# Nanobody design against a bacterial carbonic anhydrase

The target was a bacterial carbonic anhydrase.

Target sequence: MIYDEIDRKMNERTEWVLRRQMGIPNNRKLFVLACMDERLPVEDVLGIGLGDAHIFRNAGGLVTDDVIRSAVLTTRFFGTEEIIIVNHTECGMMSASPDQIMNALQQRVPDLLNGLAVDPLLPEFRLTDMDAYYRWLKMFEDVDQTAEAQIGFLRNHPLIPDHVEIHAYIYEVETGSLRRPHVRLGDRVNTAKAMQQG

Starting nanobody, numbered sequentially along the chain: QVQLQESGGGLVQAGGSLRLSCAASGNTSSIYYNGWYRQAPGKEREFVAGITPYKSSYADSVKGRFTISRDNAKNTVYLQMNSLKPEDTAVYYCAAFDDLTQRFYWGQGTQVTVSS

Backbone model:
């Protein structure tokens, strides 16, 4: 268990003095939202280092309510001028449906889901509300389109300042490459156009 | 499912104007974000304008010339394009994001050609 290793090593840290001298505003004026997947080495992939960014990681690298809260704070109070979203191929949030997740939860903790408020201090969301559940979970089918939608959401959010630059990248776990989202994939648009004209 | 249909494209001289329309059909009740994107030959698709219930945003290359708007009663999104330049020549696509299903929908595109 990692806690035993932590307990043995916790007095061996030597870099705390340098880190303490860092301010809350970061060197690059940067906020990063990335998937928590262990295959995504965020700092290395973006070419950033210690002190360069505020980094938020969650399941999928998705703009959840807590991401919005963090983005508002970092941009309006701590001098951040740029938001970078990093999503990735082979993401776990594409590997199951919301219904499969709900069924697994109901099998393990059935009484917990009977009207449970996800945050008891914010009781307006209950897991029995399926529309709220789908919006809360945010499982997606296409990583490129999801990244583009998230840029649009943040860019047009009333609490995010207009001057903040917002960009997204896709980390390809298959190659280790970083790329911009492909906002259109395949020939589906051409096929639909042909059918619509017929 | 959501279907999007662009219209209003065509040939126009530089300095002219066009208005693009994007009519949405199907289950549109969860569409929160709408956008216009464009793709010139040999180039990547790029963002042009986006809109939510709260505000709109624009690419720097079109600010002050283009205006996005939405008519919820008609389920239609518009792009008013003024002071057109040859560099605006592209296929224009409308898009919609459904925040319930997490699906991004695209129209089929409409050609805009600006002659010098």
């Amino acid at each position: 268990m990692i806690y035993d290793e932590i307990d043995r090593k916790m007095n061996e840290r030597t870099e705390w003095v340098l880190r303490r001298q860092m301010g809350i505003p970061n060197n690059r004026k940067l906020f990063v939202l990335a998937c928590m997947d262990e295959r995504l080495p965020v700092e290395d992939v973006l070419g950033i280092g210690l002190g360069d960014a505020h980094i938020f990681r969650n399941a999928g690298g998705l703009v959840t309510d807590d991401v919005i809260r963090s983005a508002v704070l970092t941009t309006r109070f701590f001098g951040t001028e740029e938001i970078i979203i990093v999503n990735h191929t082979e993401c776990g949030m594409m590997s199951a449906s919301p219904d499969q997740i709900m069924n697994a939860l109901q099998q393990r903790v059935p009484d917990l889901l009977n009207g449970l408020a996800v945050d008891p201090l914010l009781p307006e969301f209950r897991l029995t509300d399926m529309d709220a559940y789908y919006r809360w979970l945010k499982m997606f089918e296409d990583v490129d389109q999801t990244a583009e939608a998230q840029i649009g959401f943040l860019r047009n959010h009333p609490l995010i300042p207009d001057h903040v630059e917002i960009h997204a990248y896709i980390y390809e776990v298959e190659t280790g490459s970083l790329r911009r989202p492909h906002v259109r994939l395949g020939d589906r648009v051409n096929t639909a156009k042909a059918m619509q004209q017929g | 499912q959501v279907q999007l249909q662009e219209s209003g494209g065509g040939l126009v001289q530089a300095g002219g104007s066009l208005r693009l329309s994007c009519a949405a059909s199907g289950n549109t009740s969860s569409i929160y974000y709408n956008g216009w994107y464009r793709q010139a030959p040999g180039k990547e698709r790029e963002f042009v304008a986006g809109i939510t219930p709260y505000k709109s945003s624009y690419a720097d290359s079109v600010k002050g010339r283009f205006t996005i708007s939405r008519d919820n009663a008609k389920n239609t999104v518009y792009l008013q394009m003024n002071s057109l330049k040859p560099e605006d020549t592209a296929v224009y696509y409308c898009a919609a994001f459904d925040d319930l299903t997490q699906r991004f929908y695209w129209g089929q595109g409409t050609q805009v050609t600006v002659s010098s």

All structures and binding outcomes here were predicted by computation, not measured.

## Candidate 1

The binder's phenylalanine 97 was changed to tryptophan and phenylalanine 104 to methionine. Both had touched target Ala149, and Phe104 also met Gln145 and Glu148. The candidate outperformed the start in silico and became the working design.

Trp97 added target Thr146, while Met104 kept its neighbors and gained a backbone hydrogen bond to Gln145. The larger ring, the flexible chain or both may have fitted this helix better.

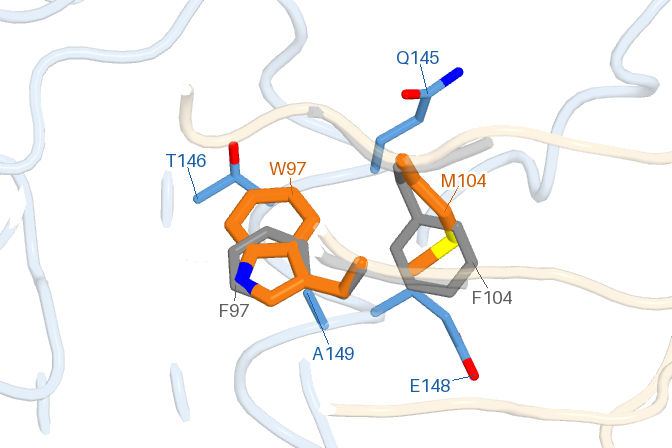
Phenylalanine 97 to tryptophan and phenylalanine 104 to methionine (old side chains gray, new orange) beside target Gln145, Thr146, Glu148 and Ala149 (blue). In every panel, a dashed line is a polar contact in that particular model; the text counts only contacts that most of the models share.

## Candidate 2

The substitutions were tyrosine 32 to leucine, tyrosine 33 to asparagine and glycine 50 to glutamine. The tyrosines had rested on target Phe153 and Gly152, respectively, and Gly50 grazed Asn156. This candidate was inferior by the score.

Leu32 kept its contact and Gln50 hydrogen-bonded to target Arg155 and Asn156. However, Asn33 scarcely reached the surface, and binder Thr52 and Lys55 lost bonds to the target backbone, which probably outweighed the gains.

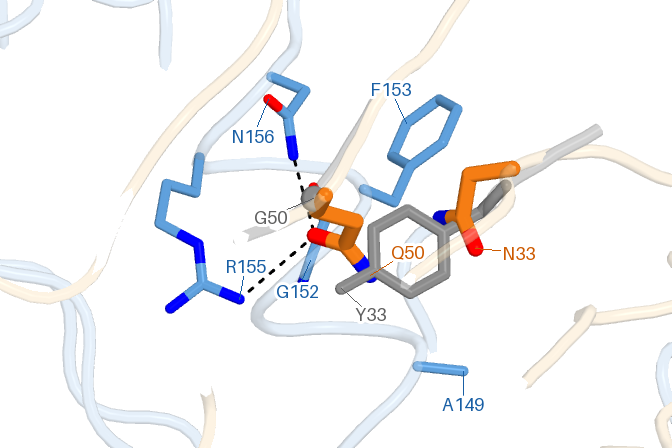
Glycine 50 to glutamine and tyrosine 33 to asparagine near target Gly152, Arg155 and Asn156.

## Candidate 3

Isoleucine 51 went to glutamine and serine 56 to leucine; both had only brushed target Asn156. The pair underperformed in silico.

Both positions stayed peripheral. Binder Trp106 gained a hydrogen bond to target Gln145, but the contacts added in candidate 1 disappeared, suggesting an indirect cost.

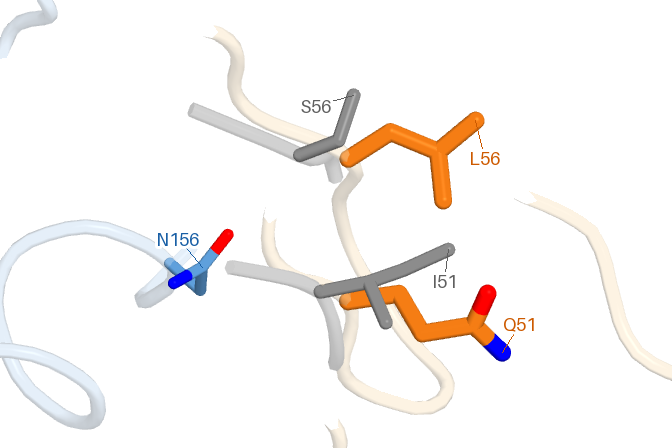
Isoleucine 51 to glutamine and serine 56 to leucine beside target Asn156.

## Candidate 4

Leucine 100, which lay against target Asp131, Tyr134 and Arg135, was changed to isoleucine. The substitution was predicted to be advantageous and entered the working design.

Ile100 touched the same residues, so the contacts did not explain the gain. Branching nearer the backbone may have suited this helical patch.

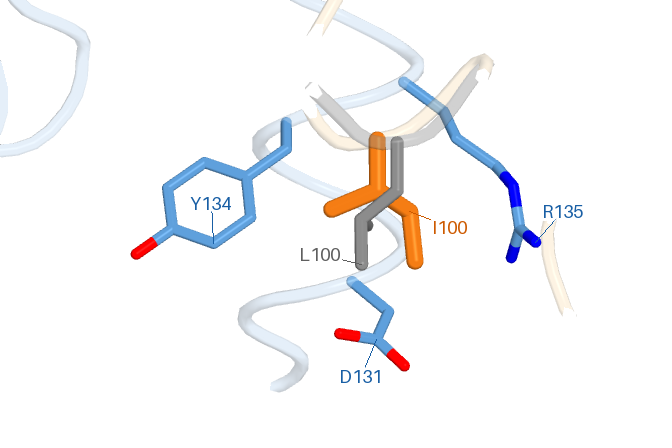
Leucine 100 to isoleucine with target Asp131, Tyr134 and Arg135.

## Candidate 5

Tyrosine 33 to isoleucine was paired with aspartate 99 to leucine. Tyr33 had covered target Gly152, and Asp99 formed a salt bridge with target Arg135. The pair was predicted to be severely damaging.

No reliable binding arrangement emerged. Losing a flat ring over glycine, a charge partner for arginine, or both could have been responsible.

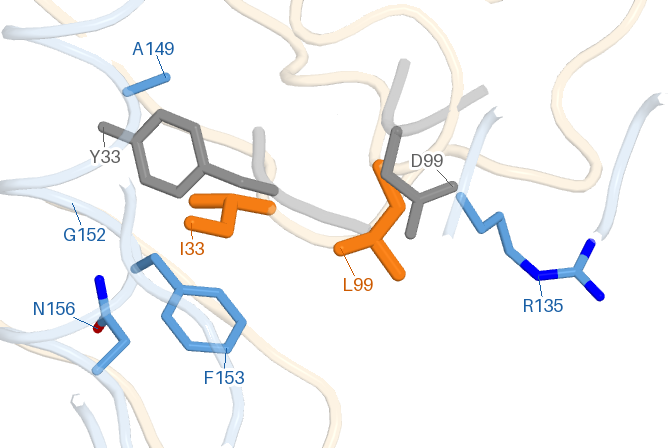
Tyrosine 33 to isoleucine and aspartate 99 to leucine with target Arg135 and Gly152.

## Candidate 6

This candidate changed proline 53 to alanine, tyrosine 54 to tryptophan and methionine 104 to phenylalanine. Pro53 had no stable contact, Tyr54 touched target Pro158, and Met104 lay along target Gln145, Glu148 and Ala149. It was roughly level by the score, so the working design stood.

Trp54 additionally reached target Phe153 and His157, and Phe104 kept methionine's contacts. Losses elsewhere, including binder Lys55's bond to the target Ile160 backbone, may have offset the broader packing.

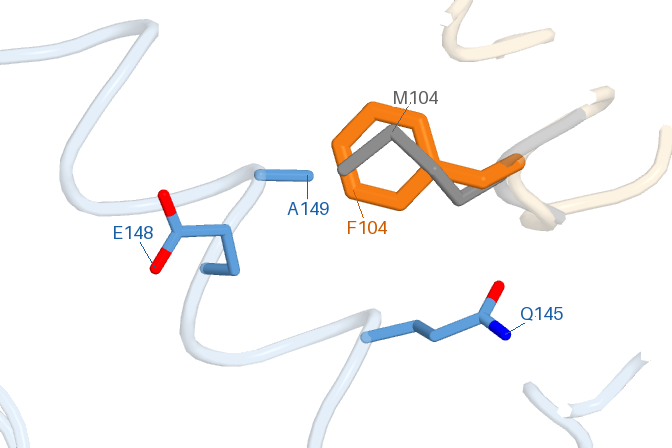
Methionine 104 to phenylalanine beside target Gln145, Glu148 and Ala149.

## Candidate 7

Tyrosine 33 went to lysine, glycine 50 to threonine and serine 57 to valine. On the target, Tyr33 had covered Gly152, Gly50 skimmed Asn156, and Ser57 touched Arg155 and hydrogen-bonded to Asn156. The candidate greatly underperformed in silico.

The binder could not be placed with confidence. Removing the aromatic ring or the serine hydroxyl was a plausible cause, though neither was isolated.

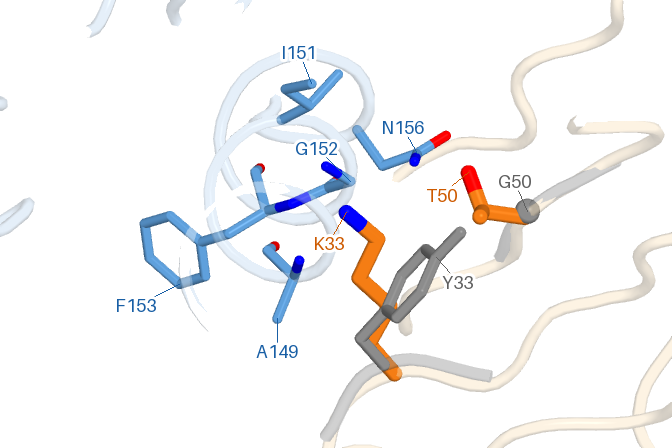
Tyrosine 33 to lysine and glycine 50 to threonine, overlaid on the working design's pose, near target Gly152, Phe153 and Asn156.

## Candidate 8

Serine 30 to alanine accompanied isoleucine 100 to leucine. Ser30 had grazed target Arg135, while Ile100 met target Asp131, Tyr134 and Arg135. By the score, the result was inferior.

Both positions kept their contacts, although binder Met104 lost target Glu148. The outcome fitted the preference for isoleucine in candidate 4, without excluding a cost from Ala30.

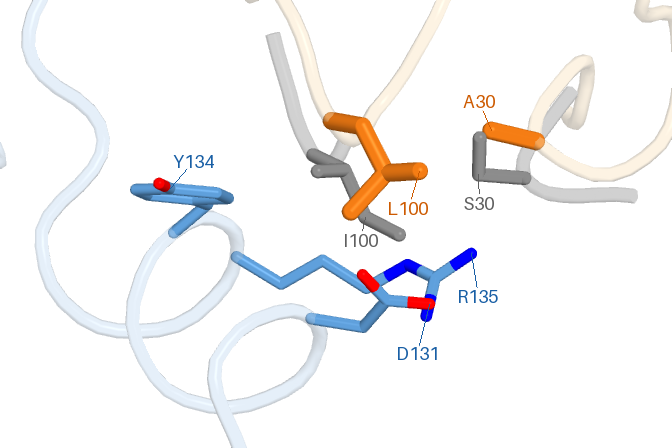
Isoleucine 100 to leucine and serine 30 to alanine near target Asp131, Tyr134 and Arg135.

## Candidate 9

Serine 57, which touched target Arg155 and bonded to Asn156 through both side chain and backbone, was changed to glutamine. This was predicted to be highly damaging.

Gln57 retained the backbone bond, but its side chain bonded to target Asp162 instead. The longer amide probably overshot a site that suited a short hydroxyl.

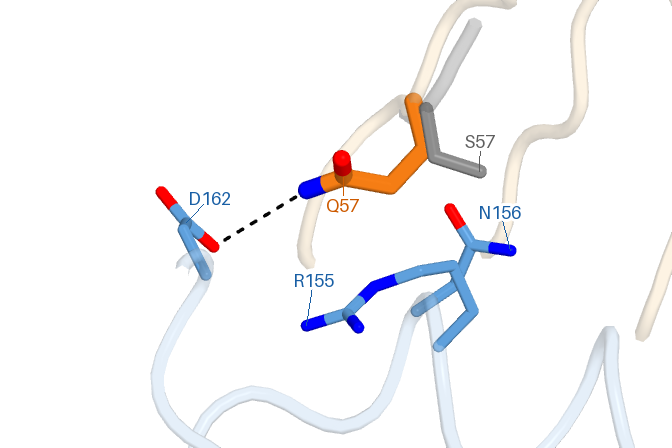
Serine 57 to glutamine with target Arg155, Asn156 and Asp162.

## Candidate 10

The substitutions were lysine 55 to glycine and isoleucine 100 to tyrosine. On the target, Lys55 had touched Asn156 and His157, bonded to the Ile160 backbone and paired with Asp162; Ile100 met Asp131, Tyr134 and Arg135. The candidate was far inferior by the score.

Its placement on the target was uncertain. Glycine could not supply the salt bridge, and tyrosine may have been too bulky; either might explain the drop.

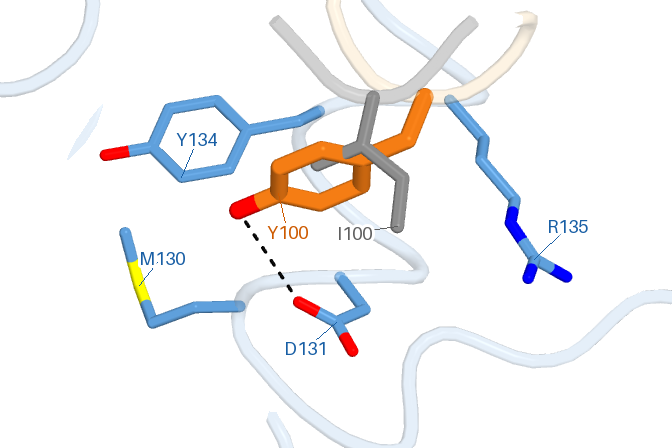
Isoleucine 100 to tyrosine near target Met130, Asp131, Tyr134 and Arg135.

## Candidate 11

Tyrosine 32, resting on target Phe153, was changed to methionine. The substitution was predicted to be tolerated, with no clear gain, and was not kept.

Met32 made no persistent target contact, suggesting that the tyrosine's packing had contributed little.

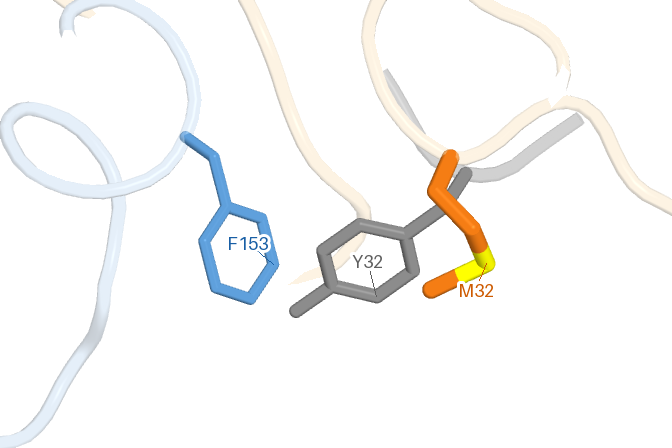
Tyrosine 32 to methionine beside target Phe153.

## Candidate 12

Glutamine 102, which lay along the target loop at Lys138, Met139 and Phe140, went to aspartate. In silico, this underperformed by a wide margin.

Asp102 gave up the loop for a hydrogen bond to target Thr146, which binder Trp97 no longer touched. A shorter, charged side chain apparently could not replace glutamine's packing.

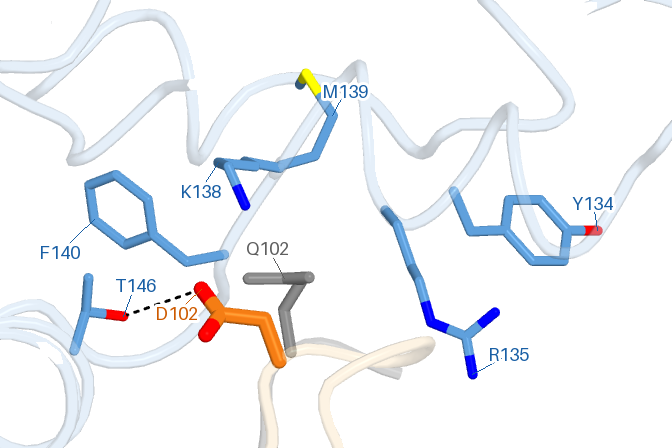
Glutamine 102 to aspartate with target Lys138, Met139, Phe140 and Thr146.

## Candidate 13

Threonine 52 to isoleucine was combined with lysine 55 to phenylalanine. They had bonded to the target backbone at Asn156 and Ile160, respectively, and Lys55 paired with target Asp162. The combination was predicted to be strongly damaging.

Those polar links vanished, leaving Ile52 against target Asn156 and Phe55 against Pro158. The binder shifted, and its Tyr37 lost target Glu148. Hydrophobic packing seemed a poor replacement for the bonds that had positioned CDR2.

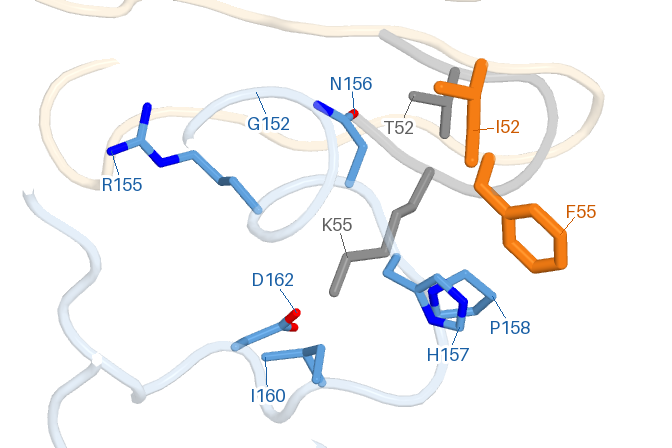
Lysine 55 to phenylalanine and threonine 52 to isoleucine near target Asn156, Pro158, Ile160 and Asp162.

## Candidate 14

Tyrosine 33 went to histidine, glycine 50 to asparagine and isoleucine 51 to valine. Tyr33 had covered target Gly152, and the others brushed Asn156. The candidate about matched the working design in silico and was not adopted.

His33 settled on target Ala149, and Val51 stayed peripheral. Asn50 bonded to target Asn156 while binder Thr52 lost its bond there, possibly an even trade.

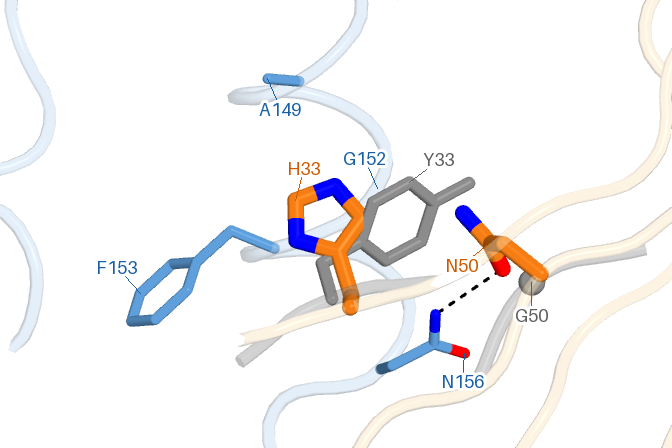
Tyrosine 33 to histidine and glycine 50 to asparagine near target Ala149, Gly152 and Asn156.

## Candidate 15

This candidate combined tyrosine 32 to methionine, proline 53 to alanine and tyrosine 54 to tryptophan. The tyrosines had touched target Phe153 and Pro158, respectively; Pro53 had no lasting contact. It was superior by the score and became the working design.

Trp54 spanned target Phe153, His157 and Pro158, while Met32 and Ala53 made little or no contact. Binder Thr52 gained target Phe153, and Asp99 a salt bridge to target Lys138. The broader ring plausibly helped, but candidate 6 had carried it without benefit, so the gain may have depended on Met32 or Met104.

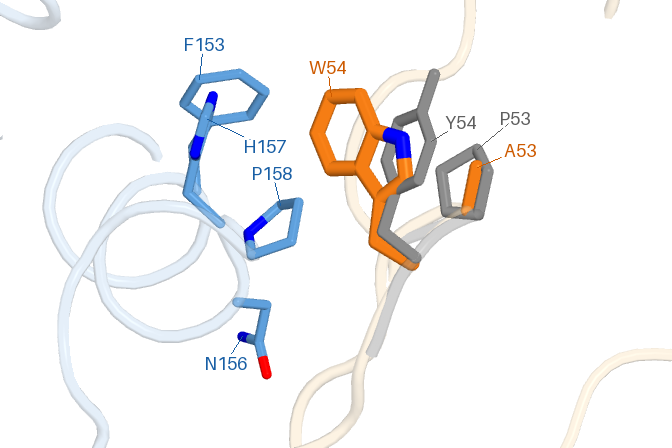
Tyrosine 54 to tryptophan and proline 53 to alanine near target Phe153, His157 and Pro158.

## Candidate 16

Serine 30 went to arginine, serine 56 to arginine and methionine 104 to tyrosine. The serines had grazed target Arg135 and Asn156, respectively, and Met104 met target Gln145, Glu148 and Ala149. The result underperformed heavily in silico.

Both arginines stayed marginal, Tyr104 kept the same neighbors, and binder Thr52 lost target Phe153. These modest contact changes did not explain so large a drop.

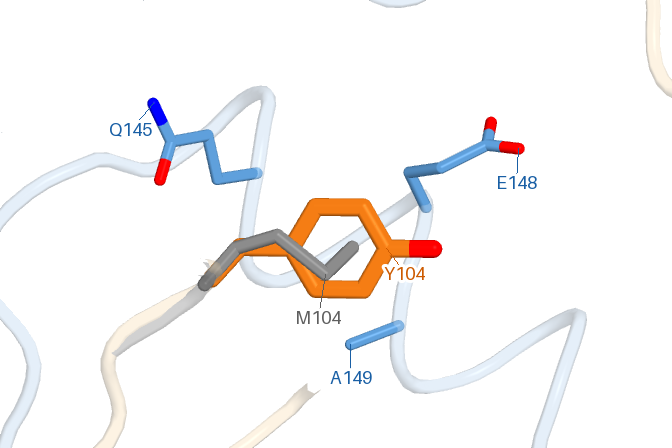
Methionine 104 to tyrosine beside target Gln145, Glu148 and Ala149.

## Final design

Candidate 15, which also carried the substitutions from candidates 1 and 4, was the best overall. It was far superior to the start by the score, with a confidently predicted interface.

Final sequence: QVQLQESGGGLVQAGGSLRLSCAASGNTSSIMYNGWYRQAPGKEREFVAGITAWKSSYADSVKGRFTISRDNAKNTVYLQMNSLKPEDTAVYYCAAWDDITQRMYWGQGTQVTVSS

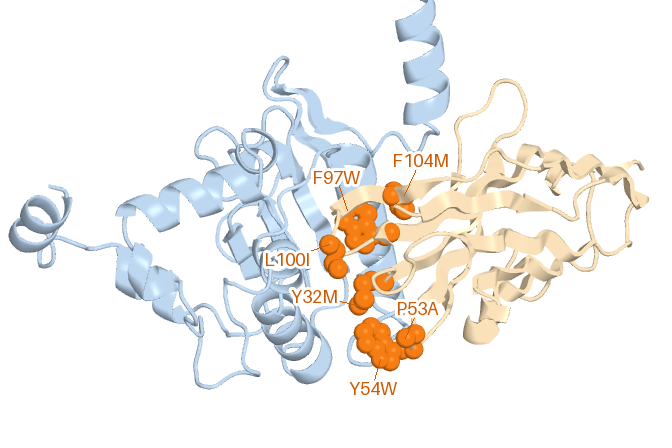
The final complex, with the target pale blue, the binder pale orange and side chains differing from the start as orange spheres.

## What the target wanted from a binder

In CDR2, the predictions favored short hydroxyl side chains at 52 and 57 for target Asn156, and lysine at 55 for target Asp162. Tryptophan at 54 covered the target's Phe153, His157 and Pro158, though its benefit appeared only in combination. In CDR1, every favored or tolerated design kept an aromatic ring at 33, whereas 32 accepted methionine.

In CDR3, they favored Trp97 with Met104 against the target helix around Ala149, isoleucine over leucine at 100, and glutamine at 102 along target Lys138 to Phe140. Binder Asp99 complemented target Arg135 and Lys138. Binder Arg103 paired with target Glu141, and framework Tyr37, Arg45, Tyr93 and Trp106 covered target Val183 to Leu185, but these were never varied.

The clearest substitutions to avoid were glutamine at 57 and aspartate at 102, each predicted to be highly damaging alone despite forming a new hydrogen bond. Combinations that removed the charge at 55 or 99 were also strongly disfavored.